Side-chain edits in a minibinder designed against Rsd

The target was Rsd from Alteromonadales, a regulator of the sigma(70) subunit of RNA polymerase. The site was a mostly helical surface with a hydrophobic center and an acidic rim. All structures were computed, and effects on binding were inferred from the modelled interfaces rather than measured.

Target sequence: MLSRNQEAKQRWGGQDQAIDRWLEERQLLLVQYCKLLGLPPYTENKGQLPSLENIHEFCETLVDYVSAGHFELYDRISEQAQSIDPKSKQVAEQVYPLIAVTTEAALKFNDTYGDAESDEQLKHFDADLSAVGEAIEARLELEDKLLQLLSHGELIEENTL

Starting 89-residue minibinder: MAKKDKDDDSPQGLFKRLREKGKDEKTKSDRRELLVLMLRLELSDDPEIKKELIEEIKELAKEIAKDGDVDLYIDVLERLDEYLEKLKR

Backbone model:
């Protein structure tokens, strides 16, 4: 039937589908970050304190994105990569501690701004937003290194039904 | 075996249930707090801090259950019991 092709595509499609949702969440996070900075198309926000609603929305997406990595995606990517090439385990072991540092930065930002209710709580917001943006950039590069492990081989090694 | 994928006992399975629960603003805030505690648990290396975090997670899930999601509370307890057994090794 179609099941063997479907199983090969479904292994990638199941991982692709979860990875696709994860990358959609990444895109949303970056859009929300740009909105807080007042970058195009949100240039009307430039030079003004962002709304608390936008800050809370960003914190929600940030925690969701970071959680998806740790609790859903990294182990699945690492296990798939190791089935292609066992040396991928060493790469993952080097990357995970660095990703954890960026998780700490994300949690620190969320602790300060996730429930902020007044402009006094935004006194250091520009500097803190810049710092978490650097952590996000570093994280995305590290996560891309994990994703690159999946491209080392074809979709060949598969469980037969 | 294929059945195990749907009843994943790992933190991944619990995370999926948390993401699927509640889409209104009140439930989103409770979920975010729970996810933050779970992230801190994942990042901690200190067993005593882990035990404190597990108790906080249980208490928050219990409060969420009082608002009507008892199934989430039961799932949290089952997953945390398994996590606690791993920590004792």
């Amino acid at each position: 039937m179609l099941s063997r092709n479907q199983e090969a595509k479904q292994r990638w499609g199941g991982q692709d589908q979860a990875i696709d949702r994860w990358l959609e969440e990444r895109q949303l996070l970056l859009v929300q970050y740009c909105k807080l900075l007042g970058l195009p198309p949100y240039t009307e926000n430039k030079g003004q304190l962002p709304s608390l609603e936008n800050i809370h929305e960003f914190c929600e997406t940030l925690v969701d994105y970071v959680s998806a990595g740790h609790f859903e995606l990294y182990d699945r990517i690492s296990e798939q990569a190791q089935s292609i090439d066992p040396k991928s385990k060493q790469v993952a072991e080097q990357v995970y501690p660095l990703i954890a540092v960026t998780t700490e930065a994300a949690l620190k930002f969320n602790d300060t701004y996730g429930d902020a209710e007044s402009d006094e709580q935004l006194k250091h917001f520009d500097a803190d937003l810049s710092a978490v943006g650097e952590a996000i950039e570093a994280r995305l590069e590290l996560e891309d290194k994990l994703l690159q492990l999946l491209s080392h081989g074809e979709l060949i090694e598969e469980n037969t039904l | 075996m294929a059945k195990k994928d749907k009843d994943d006992d790992s933190p991944q399975g619990l995370f999926k249930r948390l993401r699927e629960k509640g889409k209104d603003e009140k439930t989103k805030s409770d979920r975010r707090e729970l996810l933050v505690l779970m992230l801190r648990l994942e990042l901690s290396d200190d067993p005593e801090i882990k035990k404190e975090l597990i108790e906080e997670i249980k208490e928050l899930a219990k409060e969420i259950a009082k608002d009507g999601d008892v199934d989430l509370y039961i799932d949290v307890l089952e997953r945390l019991d398994e996590y606690l057994e791993k920590l004792k090794r």

In the starting model, binder helix 2 laid L35, V36, M38, L39 and L43 across a patch that included target V63, V66, F71, A100 and L107. Binder R31, R32 and R40 formed salt bridges with target D64, D115 and D111, respectively, while helix 1 lay against target F71 and its neighbors. Each variant was made from, and compared with, the best design so far, termed the working design.

Judged from the predictions, Q12L/R32K/Y83H made little difference to binding. L12 lost the glutamine's contacts with target F71 and E72. K32 kept a hydrogen bond to target N110 but not the salt bridge to D115, and position 83 stayed outside the interface. A new salt bridge from binder R19 to target E72 may have compensated. The edits were not retained.

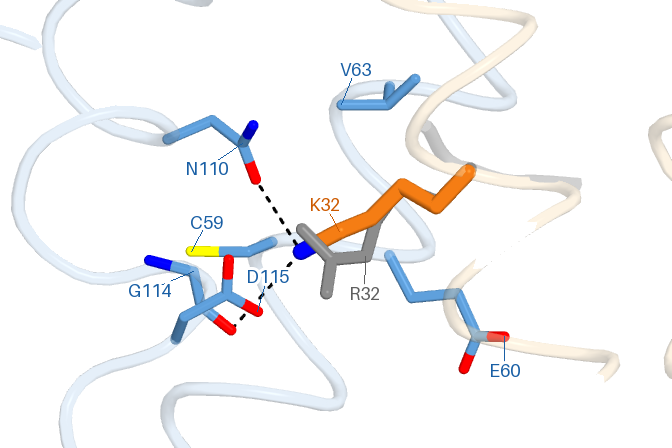
R32K, with the old side chain gray, the new one orange and target residues, including V63, N110 and D115, blue. These views use one predicted model apiece and draw its polar contacts as dashes; some don't hold up in repeat predictions, and the text doesn't count them.

Introduced into the working design, F15Y/R32G/V36W produced a loss in predicted binding and was dropped. The larger Y15 and W36 touched more of the target, and salt bridges appeared elsewhere. Glycine, however, lost the arginine's polar links to target N110, G114 and D115 and may have loosened helix 2, costs that perhaps outweighed the added packing.

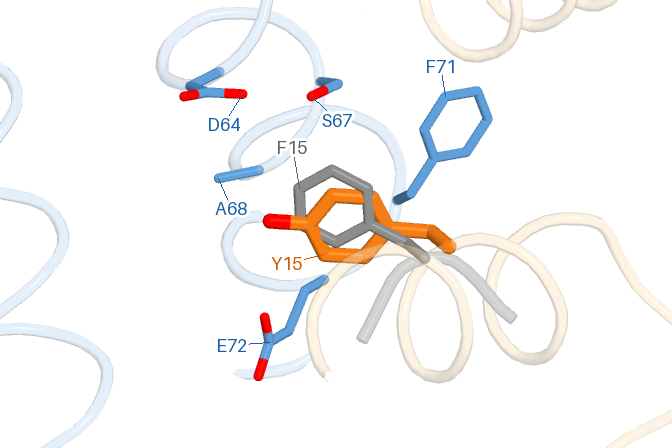
F15Y beside target S67, A68, F71 and E72.

Next to the working design, the K16S/L39F/L43Y variant was predicted to bind far worse. It could not be placed reliably on the target. Binder K16 had been peripheral, whereas L39 had nestled among target V66, H70, F71 and L107, and L43 against target A100 and T103. Aromatic rings may have been too bulky for these spaces.

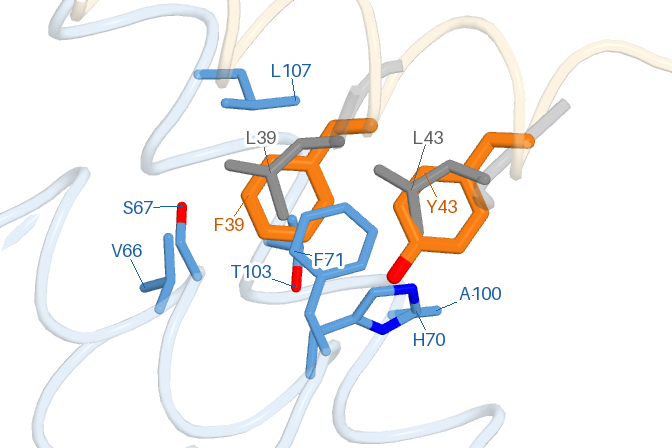
L39F/L43Y with target V66, H70, F71, A100 and T103.

By the computed comparison, F15Y/K16W/R32F was a loss for binding. In helix 1, Y15 exchanged target S67 for E72, and W16 reached target R21. F32 rested on target E60 and V63 but could not reproduce the arginine's hydrogen bonds or salt bridge. Binder L35 and V36 also lost packing, suggesting a less well seated helix 2.

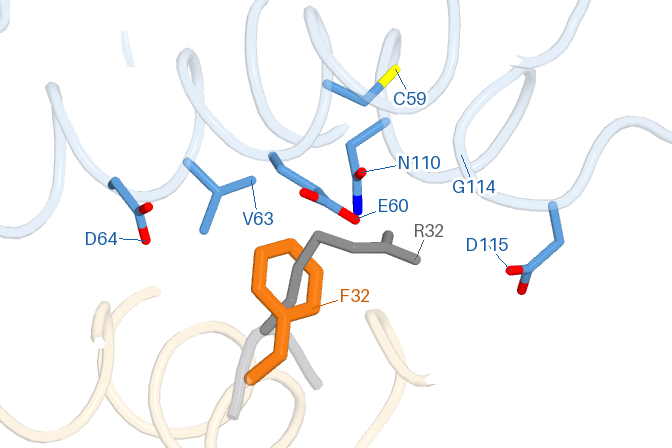
R32F near target E60, V63, N110 and D115.

In the working design, K28R/R32K/E42S produced a gain in predicted binding. R28 formed a salt bridge with target E60, where lysine had only packed. K32 retained hydrogen bonds to target N110 and the G114 backbone, while S42 still touched target F71 and removed a negative charge facing an acidic partner. Binder K21 also paired with target D64. No edit was isolated as the cause, and all three were carried forward.

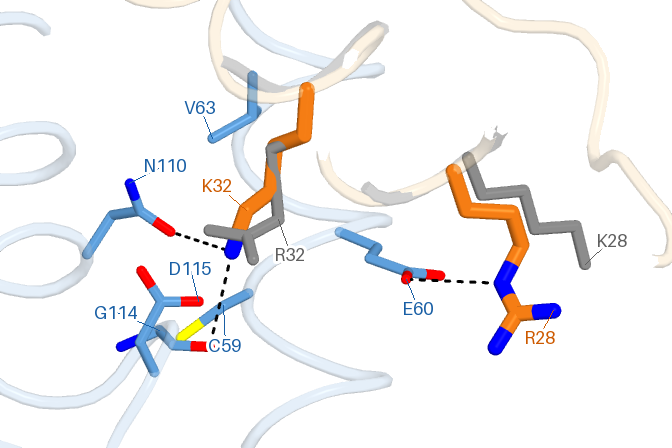
K28R/R32K with target E60, N110, G114 and D115.

Compared with this new working design, the V36N/L39S/L43F variant was expected to bind far worse. No dependable binding mode emerged. Binder V36 and L39 had covered target V63, V66, F71 and L107, a surface that polar side chains probably suited poorly. F43 also added bulk where leucine had met target A100 and T103.

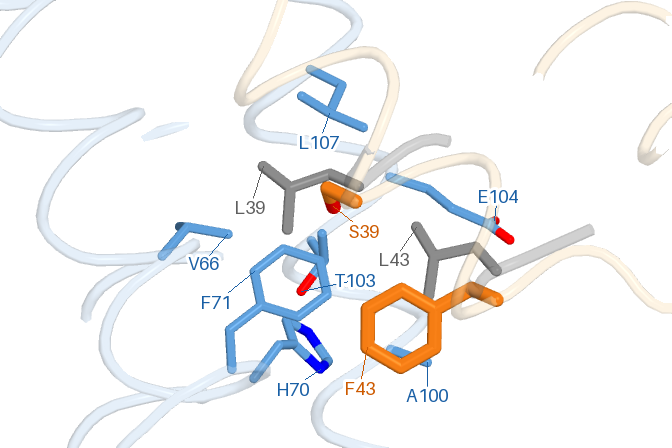
L39S/L43F near target V66, F71, A100 and T103, with the designs superimposed.

On the modelled evidence, K32E/L35M/S42P was a large loss for binding. The binder's placement became uncertain. Glutamate brought negative charge toward the acidic rim, where lysine had bonded to target N110 and G114, and proline may have distorted helix 2 beside target F71. Any effect of methionine at the contact with target V63 could not be separated from these.

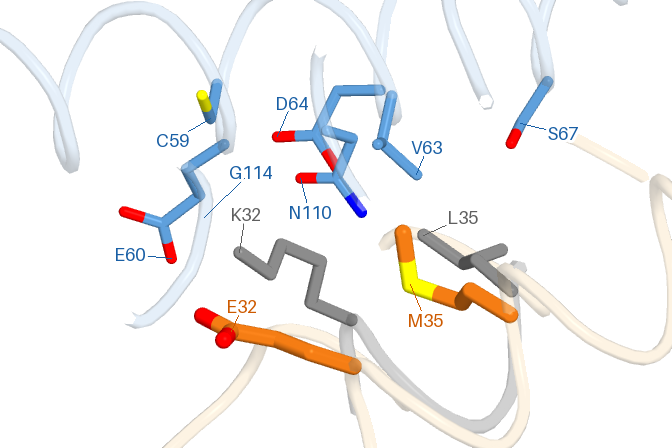
K32E/L35M beside target E60, V63, D64 and N110.

Applied to the working design, R28Y/K32R/L35A caused a steep fall in predicted binding. The model gave no trustworthy arrangement of the complex. Because arginine had been accommodated at position 32 initially, likelier causes were removal of the charge paired with target E60 and shortening of the leucine that covered target V63.

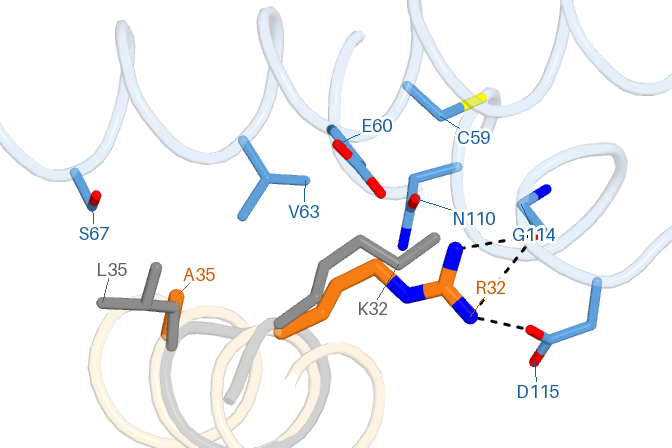
K32R/L35A with target V63, S67, N110 and D115.

Relative to the working design, the Q12L/R19M/E48K variant was predicted to bind about equally well and was not adopted. L12 touched target E72 as glutamine had, and position 48 remained off the interface. M19 stayed against target D64 but lost the salt bridge to E72, while binder F15 shifted onto target S67 and A68. These helix 1 contacts appeared adaptable.

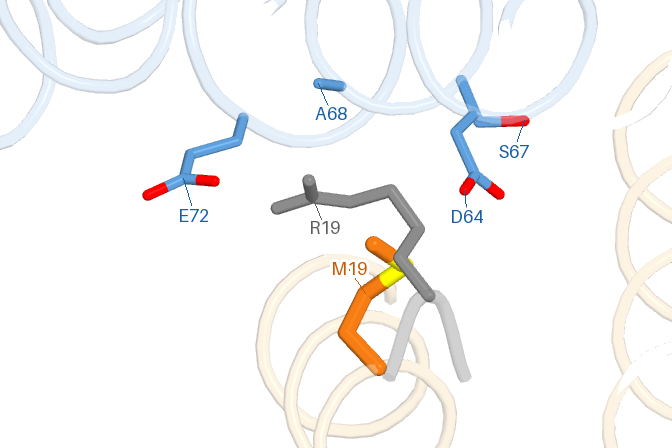
R19M near target D64, A68 and E72.

As computed, F15Y/R28L/L35E was a major setback for binding. Y15 added contact with target S67, but L28 lost the salt bridge to target E60. E35 gave up the leucine's packing on target V63 and placed a carboxylate near target D64, probably trading a hydrophobic contact for repulsion.

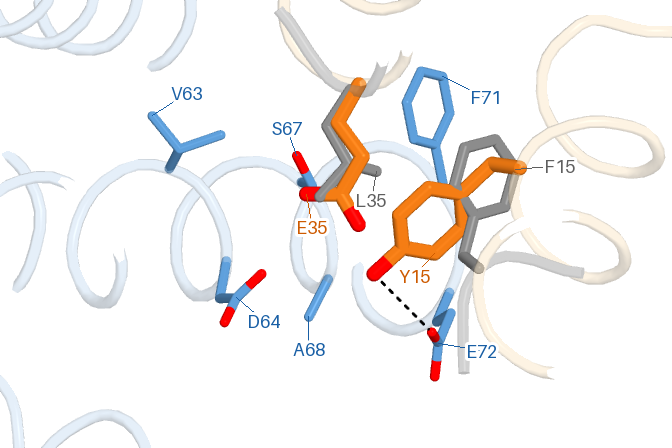
F15Y/L35E with target V63, D64, S67 and F71.

Introduced into the working design, P11G/K21M/R31K improved predicted binding. Position 11 made no lasting contact before or after. The loop residue M21 gave up the lysine's salt bridges to target E60 and D64, while K31 paired with D64, which binder R31 had ceased to engage. Meeting this aspartate from helix 2 may have been preferable to reaching it from a loop, although the edits were not tested separately. The variant became the working design.

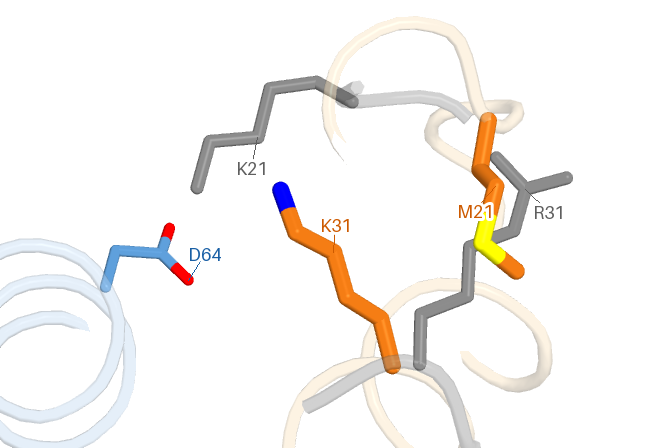
K21M/R31K near target D64, with the designs superimposed.

Against the updated working design, the R28K/L35I/V36P variant was modelled to bind far worse. K28 only grazed target E60, I35 lost target S67, and P36 lost target L107. The hydrogen bond from binder K32 to target N110 also disappeared. Proline lacks the backbone hydrogen that a helix uses for bonding, so distortion of helix 2 could have contributed.

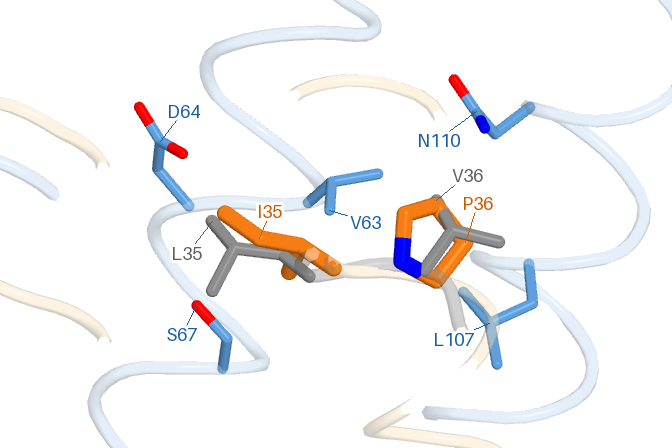
L35I/V36P beside target V63, S67, L107 and N110.

According to the predictions, D5E/D8K/Q12L was essentially neutral for binding. None of these positions, in the N-terminal loop and helix 1, held a persistent contact before or after. Binder R79 gained a hydrogen bond to the target F71 backbone, and binder K86 a salt bridge to target D75; why these brought no benefit was unclear. The working design was unchanged.

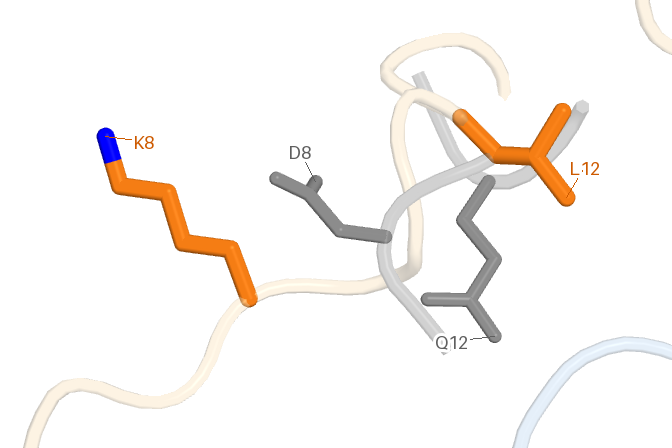
D8K/Q12L, with no target residue near enough to be drawn.

Added to the working design, R28N/K31Y/R79E produced a large loss in computed binding. The binder had no well-defined position on the target. R28 and K31 had paired with target E60 and D64, whereas binder R79 had only brushed target F71. Every edit made the binder more negative, plausibly weakening its attraction to the acidic site.

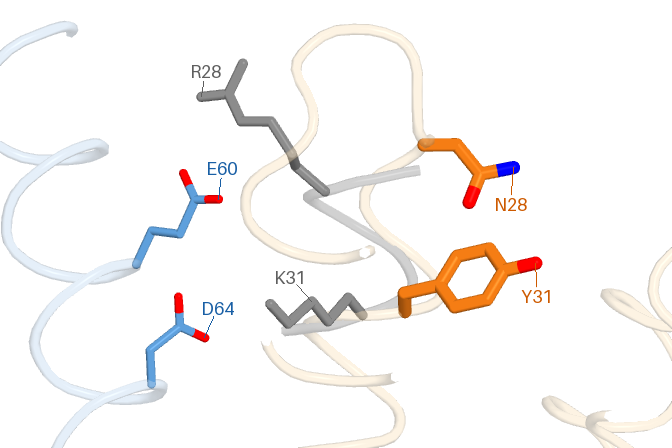
R28N/K31Y near target E60 and D64, with the designs superimposed.

Next to the working design, the D8K/Q12L/S29K variant was expected to bind about as well and was set aside. None of the original residues had engaged the target consistently. K8 remained free, L12 met target E72, and K29 only skimmed target D115. Extra positive charge seemed of little use without a close partner.

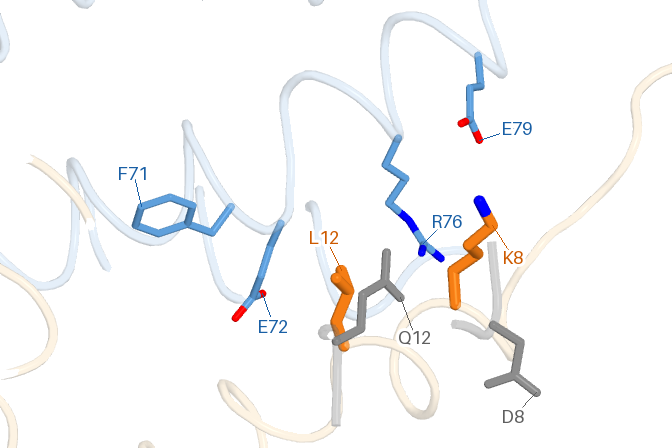
D8K/Q12L with target F71, E72 and R76.

In the predictions, R28F/V36D/L39Y was a severe loss for binding. No reliable complex was obtained. The edits removed the charge facing target E60, put a carboxylate where valine had covered target V63 and L107, and enlarged the central residue beside target V66 and H70. Any of these could have been responsible.

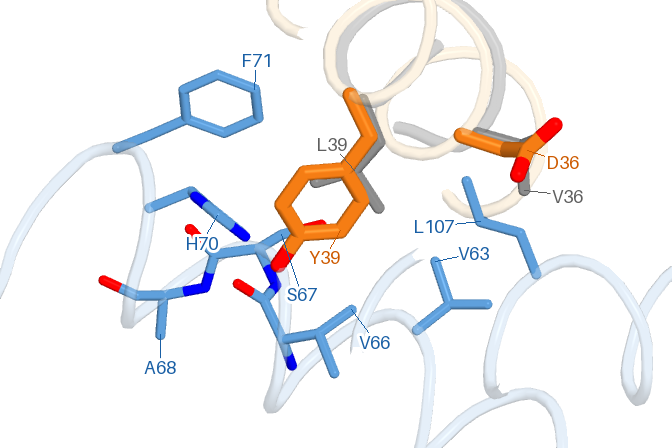
V36D/L39Y near target V63, V66, H70 and L107, with the designs superimposed.

The best design overall carried P11G/K21M/K28R/R31K/R32K/E42S. It was predicted to bind far better than the starting design, and its interface was modelled with confidence.

Final sequence: MAKKDKDDDSGQGLFKRLREMGKDEKTRSDKKELLVLMLRLSLSDDPEIKKELIEEIKELAKEIAKDGDVDLYIDVLERLDEYLEKLKR

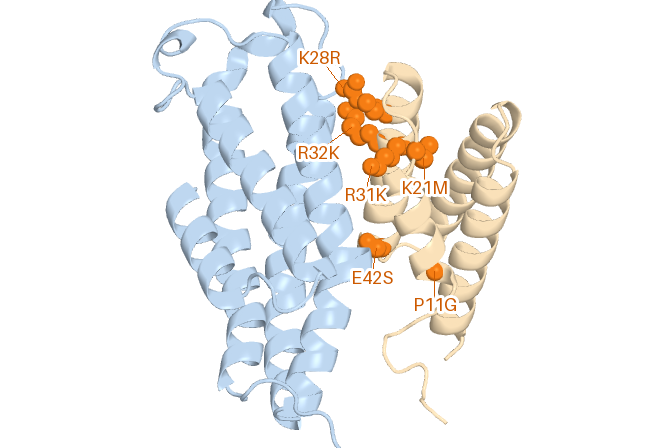
The final complex, with the target pale blue, the binder pale orange and side chains that differ from the start as orange spheres.

The predictions favored a continuous helix with an aliphatic face: binder L35 on target V63 and S67, V36 on target V63 and L107, L39 among target V66, H70, F71 and L107, and L43 on target A100 and T103. Binder F15, M38 and S42 further covered target F71. Around this core they favored basic side chains with definite partners: R28 with target E60, K31 with target D64, and lysine or arginine at 32 with target N110 and G114. Binder R40 paired with target D111 but was never varied, and position 12 tolerated leucine.

Because edits always came in groups, the preferences at single positions remained inferences. The predictions argued against polar or aromatic replacements on the aliphatic face, proline within helix 2, neutral residues at 28 or 32, and acidic side chains directed at either the target's hydrophobic center or its acidic rim.